Researcher: The target is an HPr-rel-A system PqqD family protein from Ignavibacteriota: MLNISIPKNLAVSDSGFLFLTSTGETFTLNEIGHFIFKQFQQNGTLEDVKKKVVQEYDVDPASLEKDLDDFIGQLKAYNLVETK

The starting binder is a nanobody: QVQLQESGGGLVQPGGSLRLSCAASGFTIDDHALSWVRQAPGEGREWVSGISGGDGRTDYADSVKGRFTIARDNVKNTLYLLMDSLKSDDTAVYYCAKLREIGFGGSSYTASSWGQGTQVTVSS

This is the structural model for those sequences.
């Protein structure tokens, strides 16, 4: 089971602004990205996230797996999430 | 080439007000997320406020919420930080930054940029 956790050195605003205190790098998330990130902050599973995204947004379910994997990959690459 | 130039810092009394400016070139500020970040002497950097590209959603660190206002002027291509009710804890070098956007569905741009900073000193 893949666990997504938020690094302790990351400050996250309610509107989706991200700040890494260790490097000074700042980031923003688009609307759907921010929605997904909030689920990770609340310890949501990937399966729960997929269900909620389909419920809240007009996304193609056939592409959802790839798009979510790509998004998580980007977050990991910038040290914005940790996985186990 | 992306460039950001901060100005408007200075010495101000507690309770006073100040407006910081960040003149941008090499990009259109309403197309990108921007933020203000500050660094007090001997401390790490602290995120202060941000404004999203396009729709202009704003947010603030709890330490400045209700006292600071982020704004942009698309005609002048300039970002502002309006600071009211200043406290000694607000003393810092303030930087504006162009943020990386990371998005579901592949919207992303490369490295963030920021300027040289402007000093704000709040002392009685």
């Amino acid at each position: 089971m893949l666990n997504i956790s938020i690094p302790k050195n990351l400050a996250v605003s309610d509107s989706g602004f991200l700040f890494l205190t260790s490097t000074g790098e700042t980031f923003t998330l688009n609307e759907i990205g921010h929605f997904i990130f909030k689920q990770f902050q609340q310890n949501g599973t990937l399966e729960d996230v997929k269900k909620k995204v389909v419920q809240e947004y007009d996304v193609d379910p056939a592409s959802l797996e790839k798009d979510l994997d790509d998004f998580i990959g980007q977050l990991k690459a910038y040290n914005l999430v940790e996985t186990k | 080439q992306v460039q950001l130039q901060e100005s408007g810092g200075g010495l101000v009394q507690p309770g006073g007000s100040l407006r910081l400016s960040c003149a941008a070139s090499g990009f259109t500020i309403d197309d990108h997320a921007l933020s203000w970040v500050r660094q007090a002497p001997g401390e790490g950097r602290e995120w202060v406020s941000g404004i999203s590209g396009g729709d202009g959603r704003t947010d603030y660190a709890d330490s400045v919420k209700g006292r600071f206002t982020i704004a942009r002027d698309n005609v002048k291509n300039t970002l502002y930080l309006l600071m009211d009710s200043l406290k000694s804890d607000d003393t810092a070098v303030y930087y504006c930054a162009k943020l990386r956007e990371i998005g579901f569905g592949g919207s992303s741009y490369t490295a963030s940029s920021w300027g040289q900073g402007t000093q704000v000193t709040v002392s009685s």

How does it sit on the target?

Modeller: It has no reliably predicted placement. All structures and binding effects here are computed, and none is measured. Numbering runs sequentially along each chain, without an antibody scheme. Each candidate is built on and compared with the incumbent, the best design so far.

Researcher: What about Glu101→Leu and Phe104→Ser, in the binder's CDR3 loop?

Modeller: Neither original residue has assignable contacts. The pair is disfavored by the calculation. The binder remains unplaced, so there is no interface to explain why.

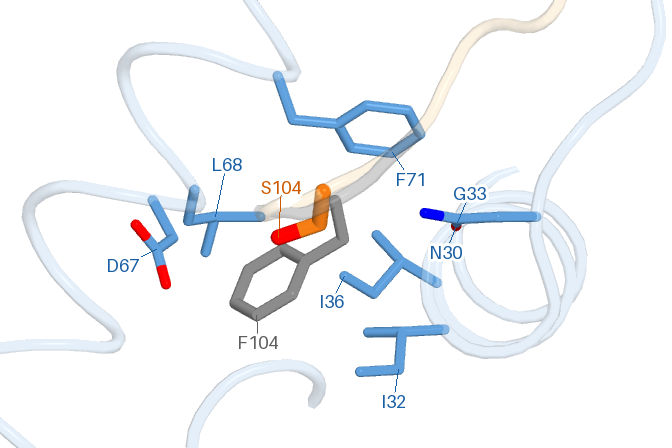
Phe104→Ser near target Ile32, Leu68 and Phe71, with the old side chain gray, the new one orange and target residues blue. The close-ups each come from a single predicted structure, whose polar contacts are dashed; the text follows the consensus of the predictions, so the two can differ.

Researcher: And Leu99→His with Phe104→Tyr, also in CDR3?

Modeller: Again there are no contacts to start from. The predicted effect is strongly positive, and this becomes the incumbent. His99 lies against target strand residues Phe17, Thr26, Phe27 and Thr28, hydrogen-bonding to the Phe27 backbone. Tyr104 nestles among target helix residues Ile32, Ile36, Leu64, Asp67, Leu68 and Phe71, while its backbone bonds to Asn30. The rings plausibly anchor the loop at two sites, though their contributions aren't separated here.

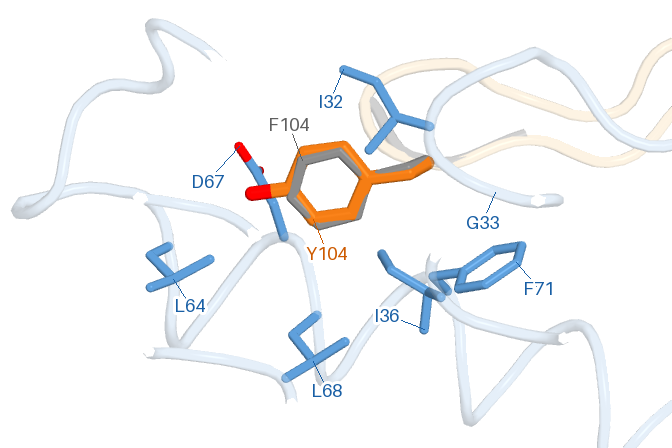
Phe104→Tyr among target Ile32, Ile36, Leu68 and Phe71.

Researcher: What happens with Ala33→Asn in CDR1 and Arg100→His in CDR3?

Modeller: Ala33 rests on target Thr28. Arg100 pairs backbone to backbone with target Thr26 and Thr28, contacts Phe27 and Tyr78, and hydrogen-bonds to Tyr78. The candidate is predicted to be damaging. Asn33 and His100 keep those contacts except the ones to Tyr78, perhaps because histidine lacks arginine's reach.

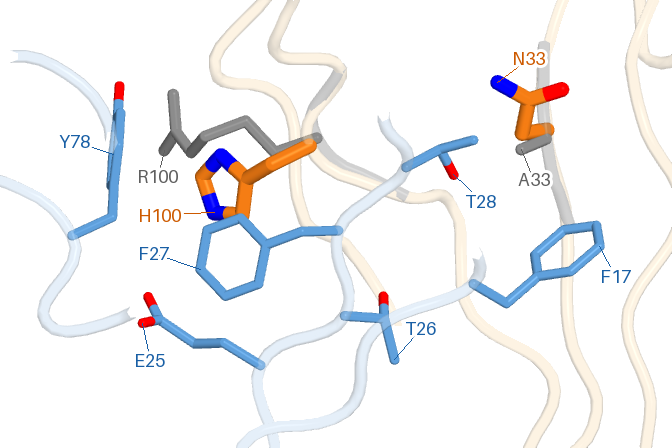
Arg100→His and Ala33→Asn near target Phe27, Thr28 and Tyr78.

Researcher: What about Gly103→Arg alone?

Modeller: This CDR3 glycine only grazes target Asn30, Phe71 and Gln74. The substitution is predicted to be advantageous and is carried forward. Arg103 leans on Asn30, and its backbone hydrogen-bonds to Gln74. No salt bridge appears, so added packing or a steadier loop seems a likelier cause than charge.

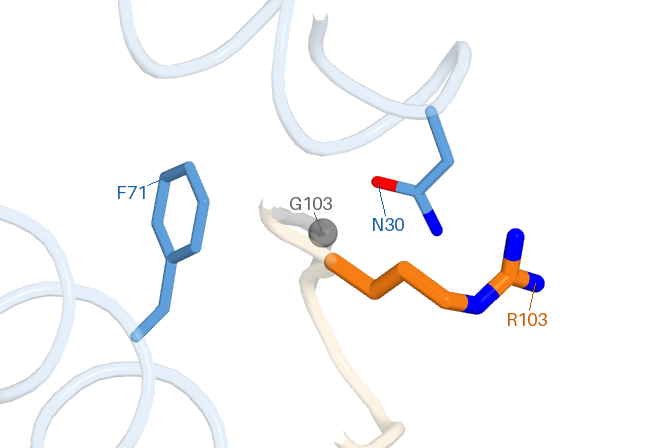
Gly103→Arg beside target Asn30 and Phe71.

Researcher: And the reversion His99→Leu?

Modeller: His99 touches target Phe17 and Thr26 through Thr28, bonding to the Phe27 backbone. The predicted effect is negative. Leucine keeps only Phe17 and Thr26, and binder Lys98 and Arg100 lose their backbone bonds to Thr26. Histidine's polar ring probably helps align the loop along the target strand, through a bond leucine's side chain cannot make.

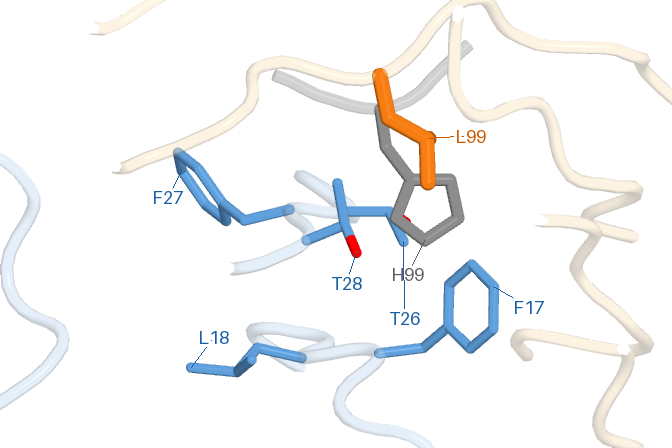
His99→Leu beside target Phe17, Thr26, Phe27 and Thr28.

Researcher: How do Tyr104→Ser and Gly106→Asn fare in CDR3?

Modeller: Tyr104 sits against the target helices, and the Gly106 backbone bonds to target Gln74. The pair is strongly disfavored by the calculation, and no dependable pose remains. Removing a large ring from a mostly hydrophobic patch is a likely cause, although losing glycine's flexibility may contribute.

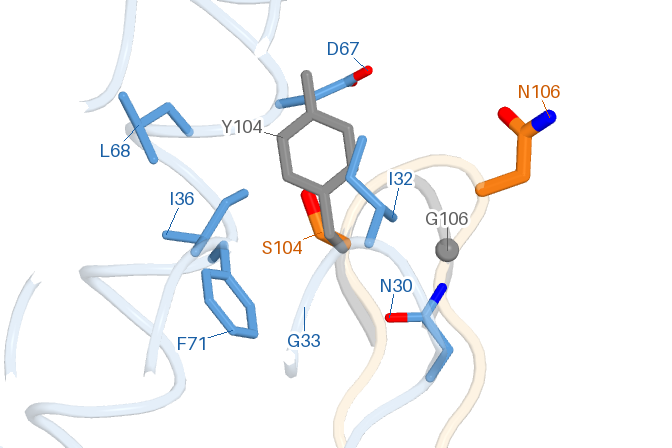
Tyr104→Ser and Gly106→Asn with target Ile32, Leu68 and Phe71.

Researcher: And Tyr104→His with Ser112→Leu?

Modeller: Tyr104 has those same helix contacts, while Ser112, late in CDR3, brushes target Glu25 and Thr26. This is predicted to be severely damaging, leaving the placement uncertain. Histidine may be too small and polar for the helical patch, and leucine may suit its polar neighbors poorly.

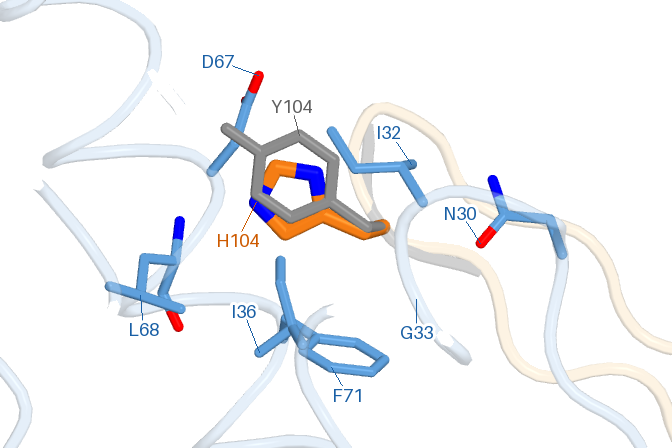
Tyr104→His near target Ile32, Ile36 and Phe71.

Researcher: What about Arg100→Asn with Ile102→Phe?

Modeller: Arg100 reaches target Tyr78. Ile102, also in CDR3, fits against target Phe27, Leu29, Phe71, Gln74 and Tyr78, pairing its backbone with Thr28 and Asn30. The predicted effect is negative. Backbone pairing survives at both positions, but Asn100 loses Tyr78, and Phe102 trades Leu29, Phe71 and Gln74 for Leu75 and Leu80. Either the shorter reach or the bulkier ring could be responsible.

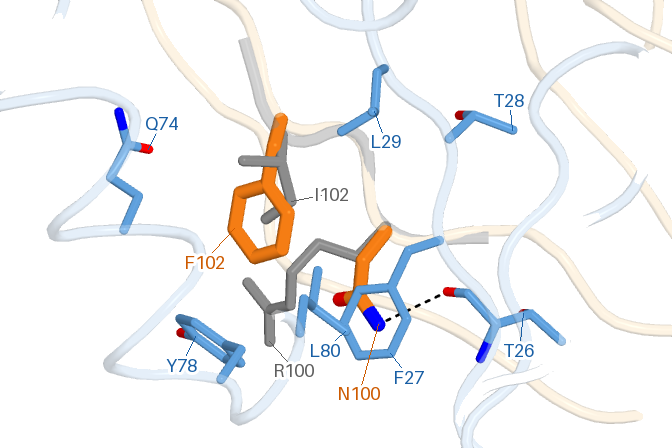
Ile102→Phe and Arg100→Asn near target Phe27, Leu29, Tyr78 and Leu80.

Researcher: And Gly50→Arg in CDR2 with Arg100→Leu?

Modeller: Gly50 scarcely meets target Phe17, while Arg100 links the target strand to Tyr78. The predicted effect is strongly negative, with no trustworthy pose. Arginine may crowd position 50, and leucine's side chain cannot hydrogen-bond to Tyr78.

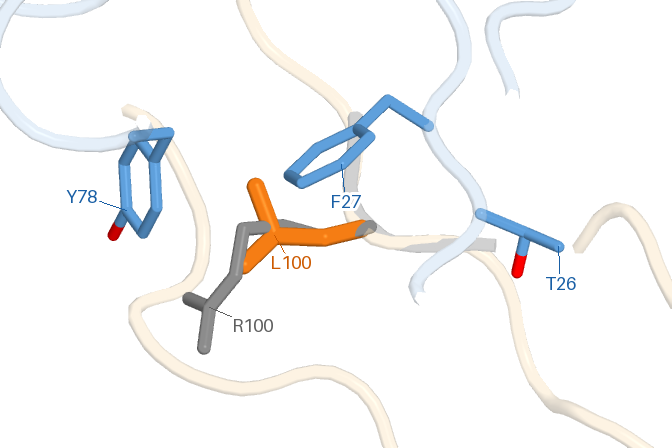
Arg100→Leu beside target Thr26, Phe27 and Tyr78.

Researcher: How about Gly50→Met with Ser112→Gln?

Modeller: Both originals make only glancing contact, Gly50 with target Phe17 and Ser112 with Glu25 and Thr26. The candidate is disfavored by the calculation. Gln112 gains hydrogen bonds to Thr26, but Met50 finds no consistent partner, and binder Ala33, Arg45 and Trp47 lose packing against target Thr28, Phe19 and Ser13, respectively. Bulk at position 50 may disturb that face.

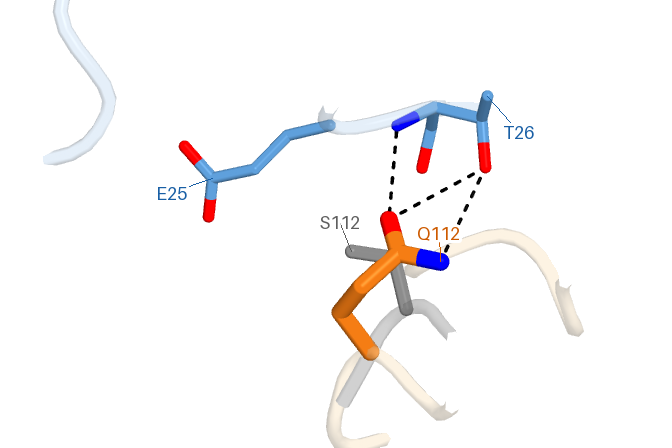
Ser112→Gln beside target Glu25 and Thr26.

Researcher: What do Asp59→Arg and Arg100→Leu do together?

Modeller: Asp59, in CDR2, hydrogen-bonds to target Ser13 and Ser15 and the backbone of Asp14 and Ser15, and touches Phe17. Arg100 holds target Phe27 and Tyr78. The pair is predicted to be highly damaging, and the binder cannot be placed reliably. Arginine probably cannot replace aspartate as a compact hydrogen-bond acceptor, but Leu100 may share the blame.

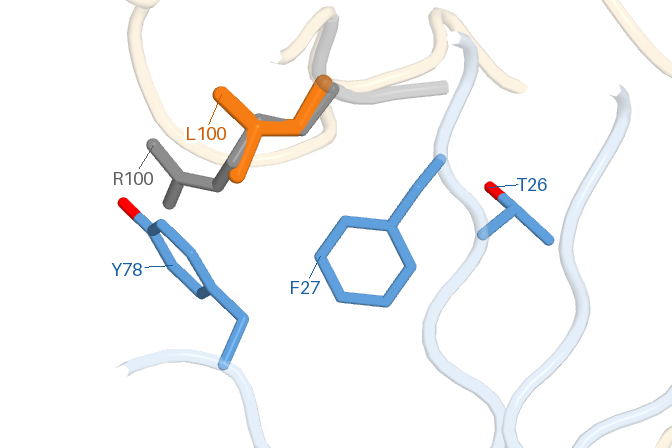
Arg100→Leu with target Thr26, Phe27 and Tyr78.

Researcher: And Ala97→Leu with Ile102→Met?

Modeller: Ala97, at the start of CDR3, skims target Thr26, and Ile102 sits between target strand and helix. The calculation strongly disfavors this candidate. Leu97 now presses on Thr26, Met102 loses target Phe71, and binder Lys98 loses its backbone bond to Thr26. These modest shifts don't explain so large an effect.

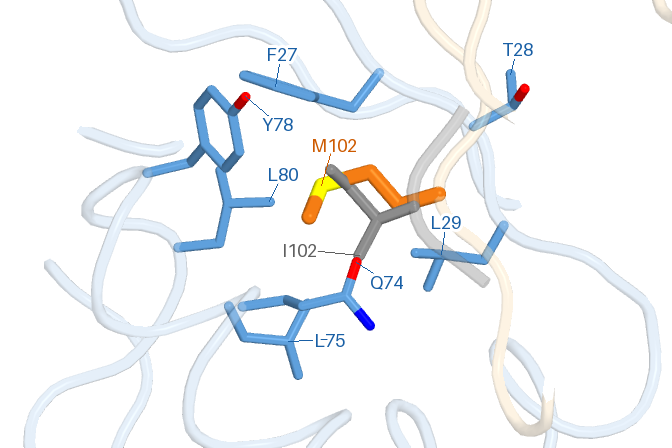
Ile102→Met among target Phe27, Leu29, Gln74 and Tyr78.

Researcher: What about Ile102→Leu by itself?

Modeller: Ile102 contacts target Phe27, Leu29, Phe71, Gln74 and Tyr78. The substitution is predicted to be tolerated, with no clear gain, so isoleucine stays. Leucine keeps only Phe27, Tyr78 and the backbone pairing, suggesting that these may be the essential contacts here.

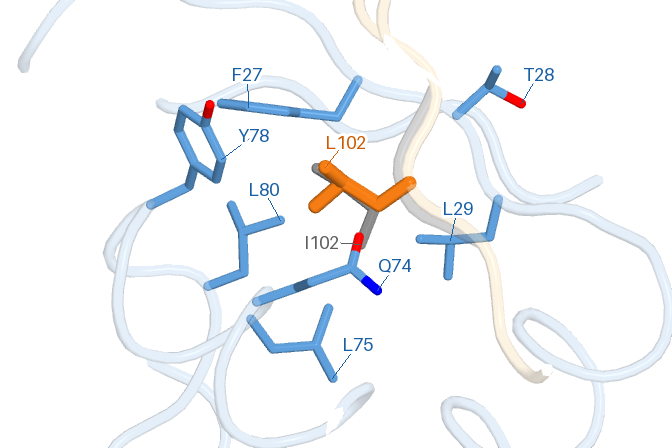
Ile102→Leu among target Phe27, Leu29 and Tyr78.

Researcher: And Leu34→Trp in CDR1?

Modeller: Leu34 hardly reaches target Phe17. The predicted effect is about neutral, and the incumbent stands. Tryptophan's contact is equally marginal, so its extra surface apparently goes unused by the target.

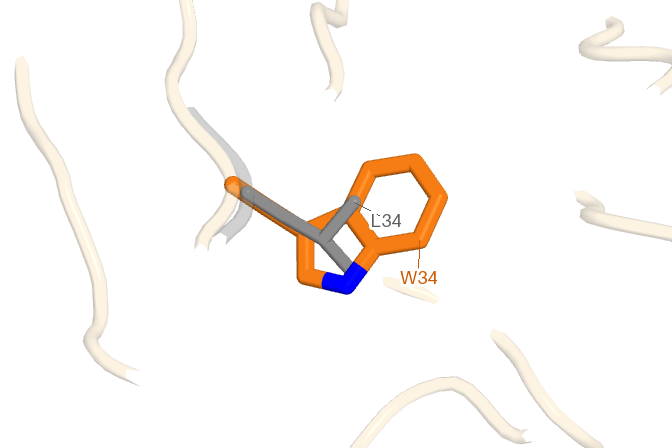
Leu34→Trp, with no target residue near enough to draw.

Researcher: How do Asp59→Tyr and Ile102→Met fare?

Modeller: Asp59 bonds to target Ser13 through Ser15, and Ile102 lies against target Phe27 and Tyr78. The predicted effect is strongly negative. Tyr59 still touches Ser15 and Phe17 but makes none of aspartate's hydrogen bonds, and binder Trp47 loses target Ser13 and Phe17. Met102 exchanges target Phe71 for Leu75 and Leu80. The lost polar network is a plausible cause, though methionine cannot be cleared.

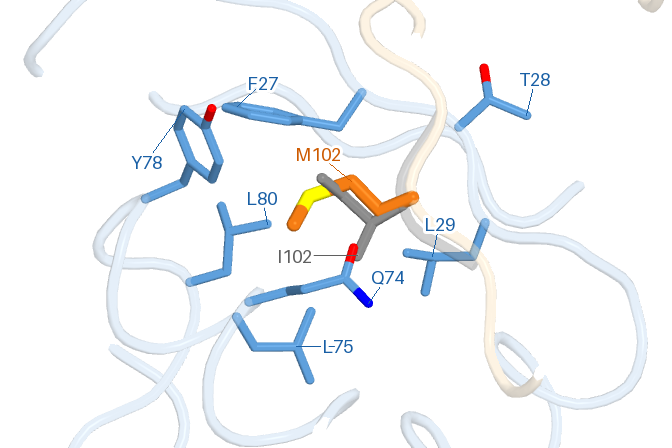
Ile102→Met near target Phe27, Leu75, Tyr78 and Leu80.

Researcher: What about Ala33→Gln with Asp59→Met?

Modeller: Ala33 meets target Thr28, and Asp59 bonds to the target's Ser13 and Ser15. This is predicted to be severely damaging, with no convincing pose. Methionine presumably cannot sustain those bonds, and glutamine may crowd Thr28.

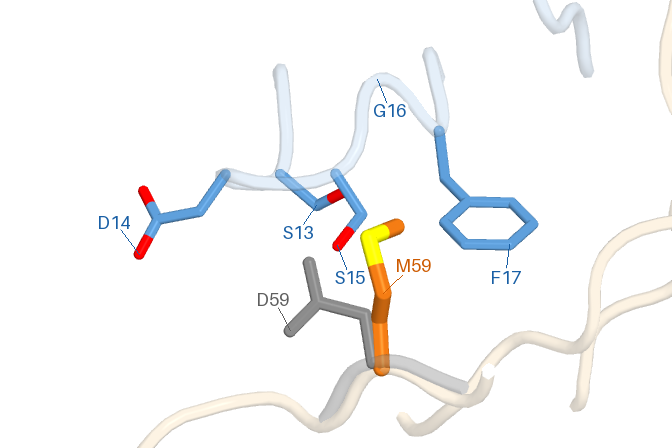
Asp59→Met, overlaid on the incumbent's pose, near target Ser13, Asp14, Ser15 and Phe17.

Researcher: And Ser107→Gly in CDR3?

Modeller: Ser107 just brushes target Gln74. The change is predicted to be tolerated, but brings no clear gain and isn't kept. Glycine makes no lasting target contact, so this side chain seems dispensable.

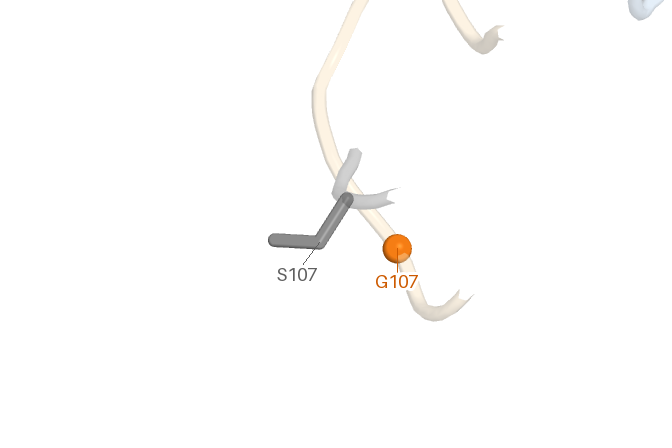
Ser107→Gly, with no target residue close enough to show.

Researcher: What about Thr58→Ile in CDR2 with Ser112→Glu?

Modeller: Thr58 grazes target Ser15, as Ser112 does Glu25 and Thr26. The pair is favored by the calculation and becomes the incumbent. Ile58 remains peripheral. Glu112 lies against Glu25 despite their like charges and hydrogen-bonds to Thr26, including its backbone. Binder Trp114 shifts from target Phe19 to Thr26, and Arg45 also leaves Phe19. The new bonds may outweigh the repulsion, but Gln112 makes similar ones in a disfavored candidate, and neither substitution is isolated.

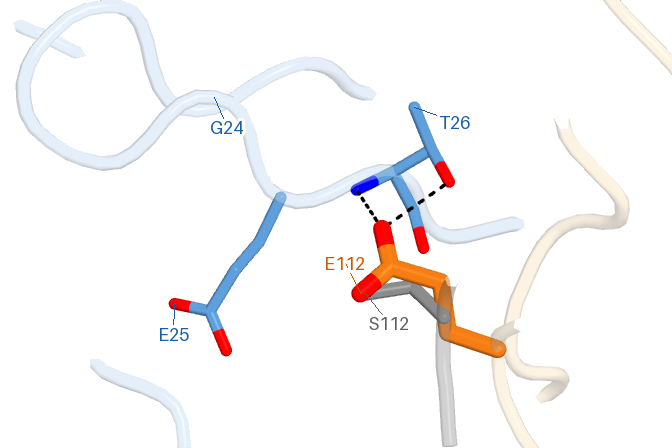
Ser112→Glu beside target Gly24, Glu25 and Thr26.

Researcher: Which design is best overall?

Modeller: The one carrying Thr58→Ile, Leu99→His, Gly103→Arg, Phe104→Tyr and Ser112→Glu. The calculation strongly favors it over the start and predicts its interface with confidence. Its sequence is: QVQLQESGGGLVQPGGSLRLSCAASGFTIDDHALSWVRQAPGEGREWVSGISGGDGRIDYADSVKGRFTIARDNVKNTLYLLMDSLKSDDTAVYYCAKHREIRYGGSSYTAESWGQGTQVTVSS

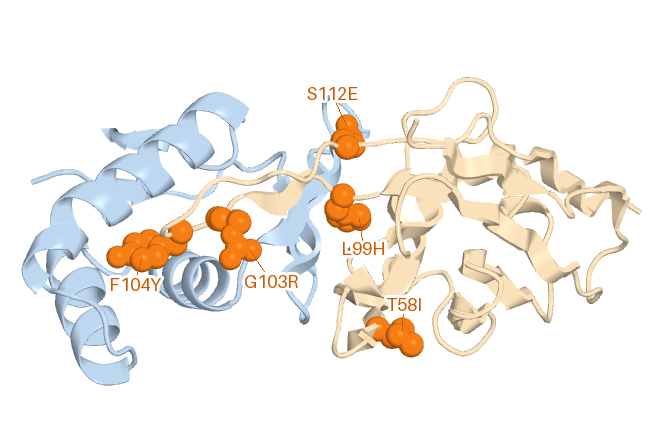
The final complex, with the target pale blue, the binder pale orange and side chains that differ from the start as orange spheres.

Researcher: So what does this target want from a binder?

Modeller: The predictions favor a CDR3 whose backbone, at positions 100 and 102, pairs with target Thr26, Thr28 and Asn30. Along that loop they favor histidine at 99 bonding to the target strand, a long arginine at 100 reaching target Tyr78, and isoleucine or leucine at 102. Arginine is preferred to glycine at 103, and tyrosine at 104 covers the hydrophobic patch around target Ile32, Ile36, Leu68 and Phe71.

Around that core, binder Asp59 supplies hydrogen bonds to target Ser13 through Ser15, framework Val37 and Trp47 cover target Phe19, and Glu112 bonds to target Thr26.

The predictions argue against leucine at 99. On the weaker evidence of paired substitutions, they also discourage smaller polar residues at 104, shorter ones at 100, methionine or phenylalanine at 102, bulk at 50, and replacing Asp59.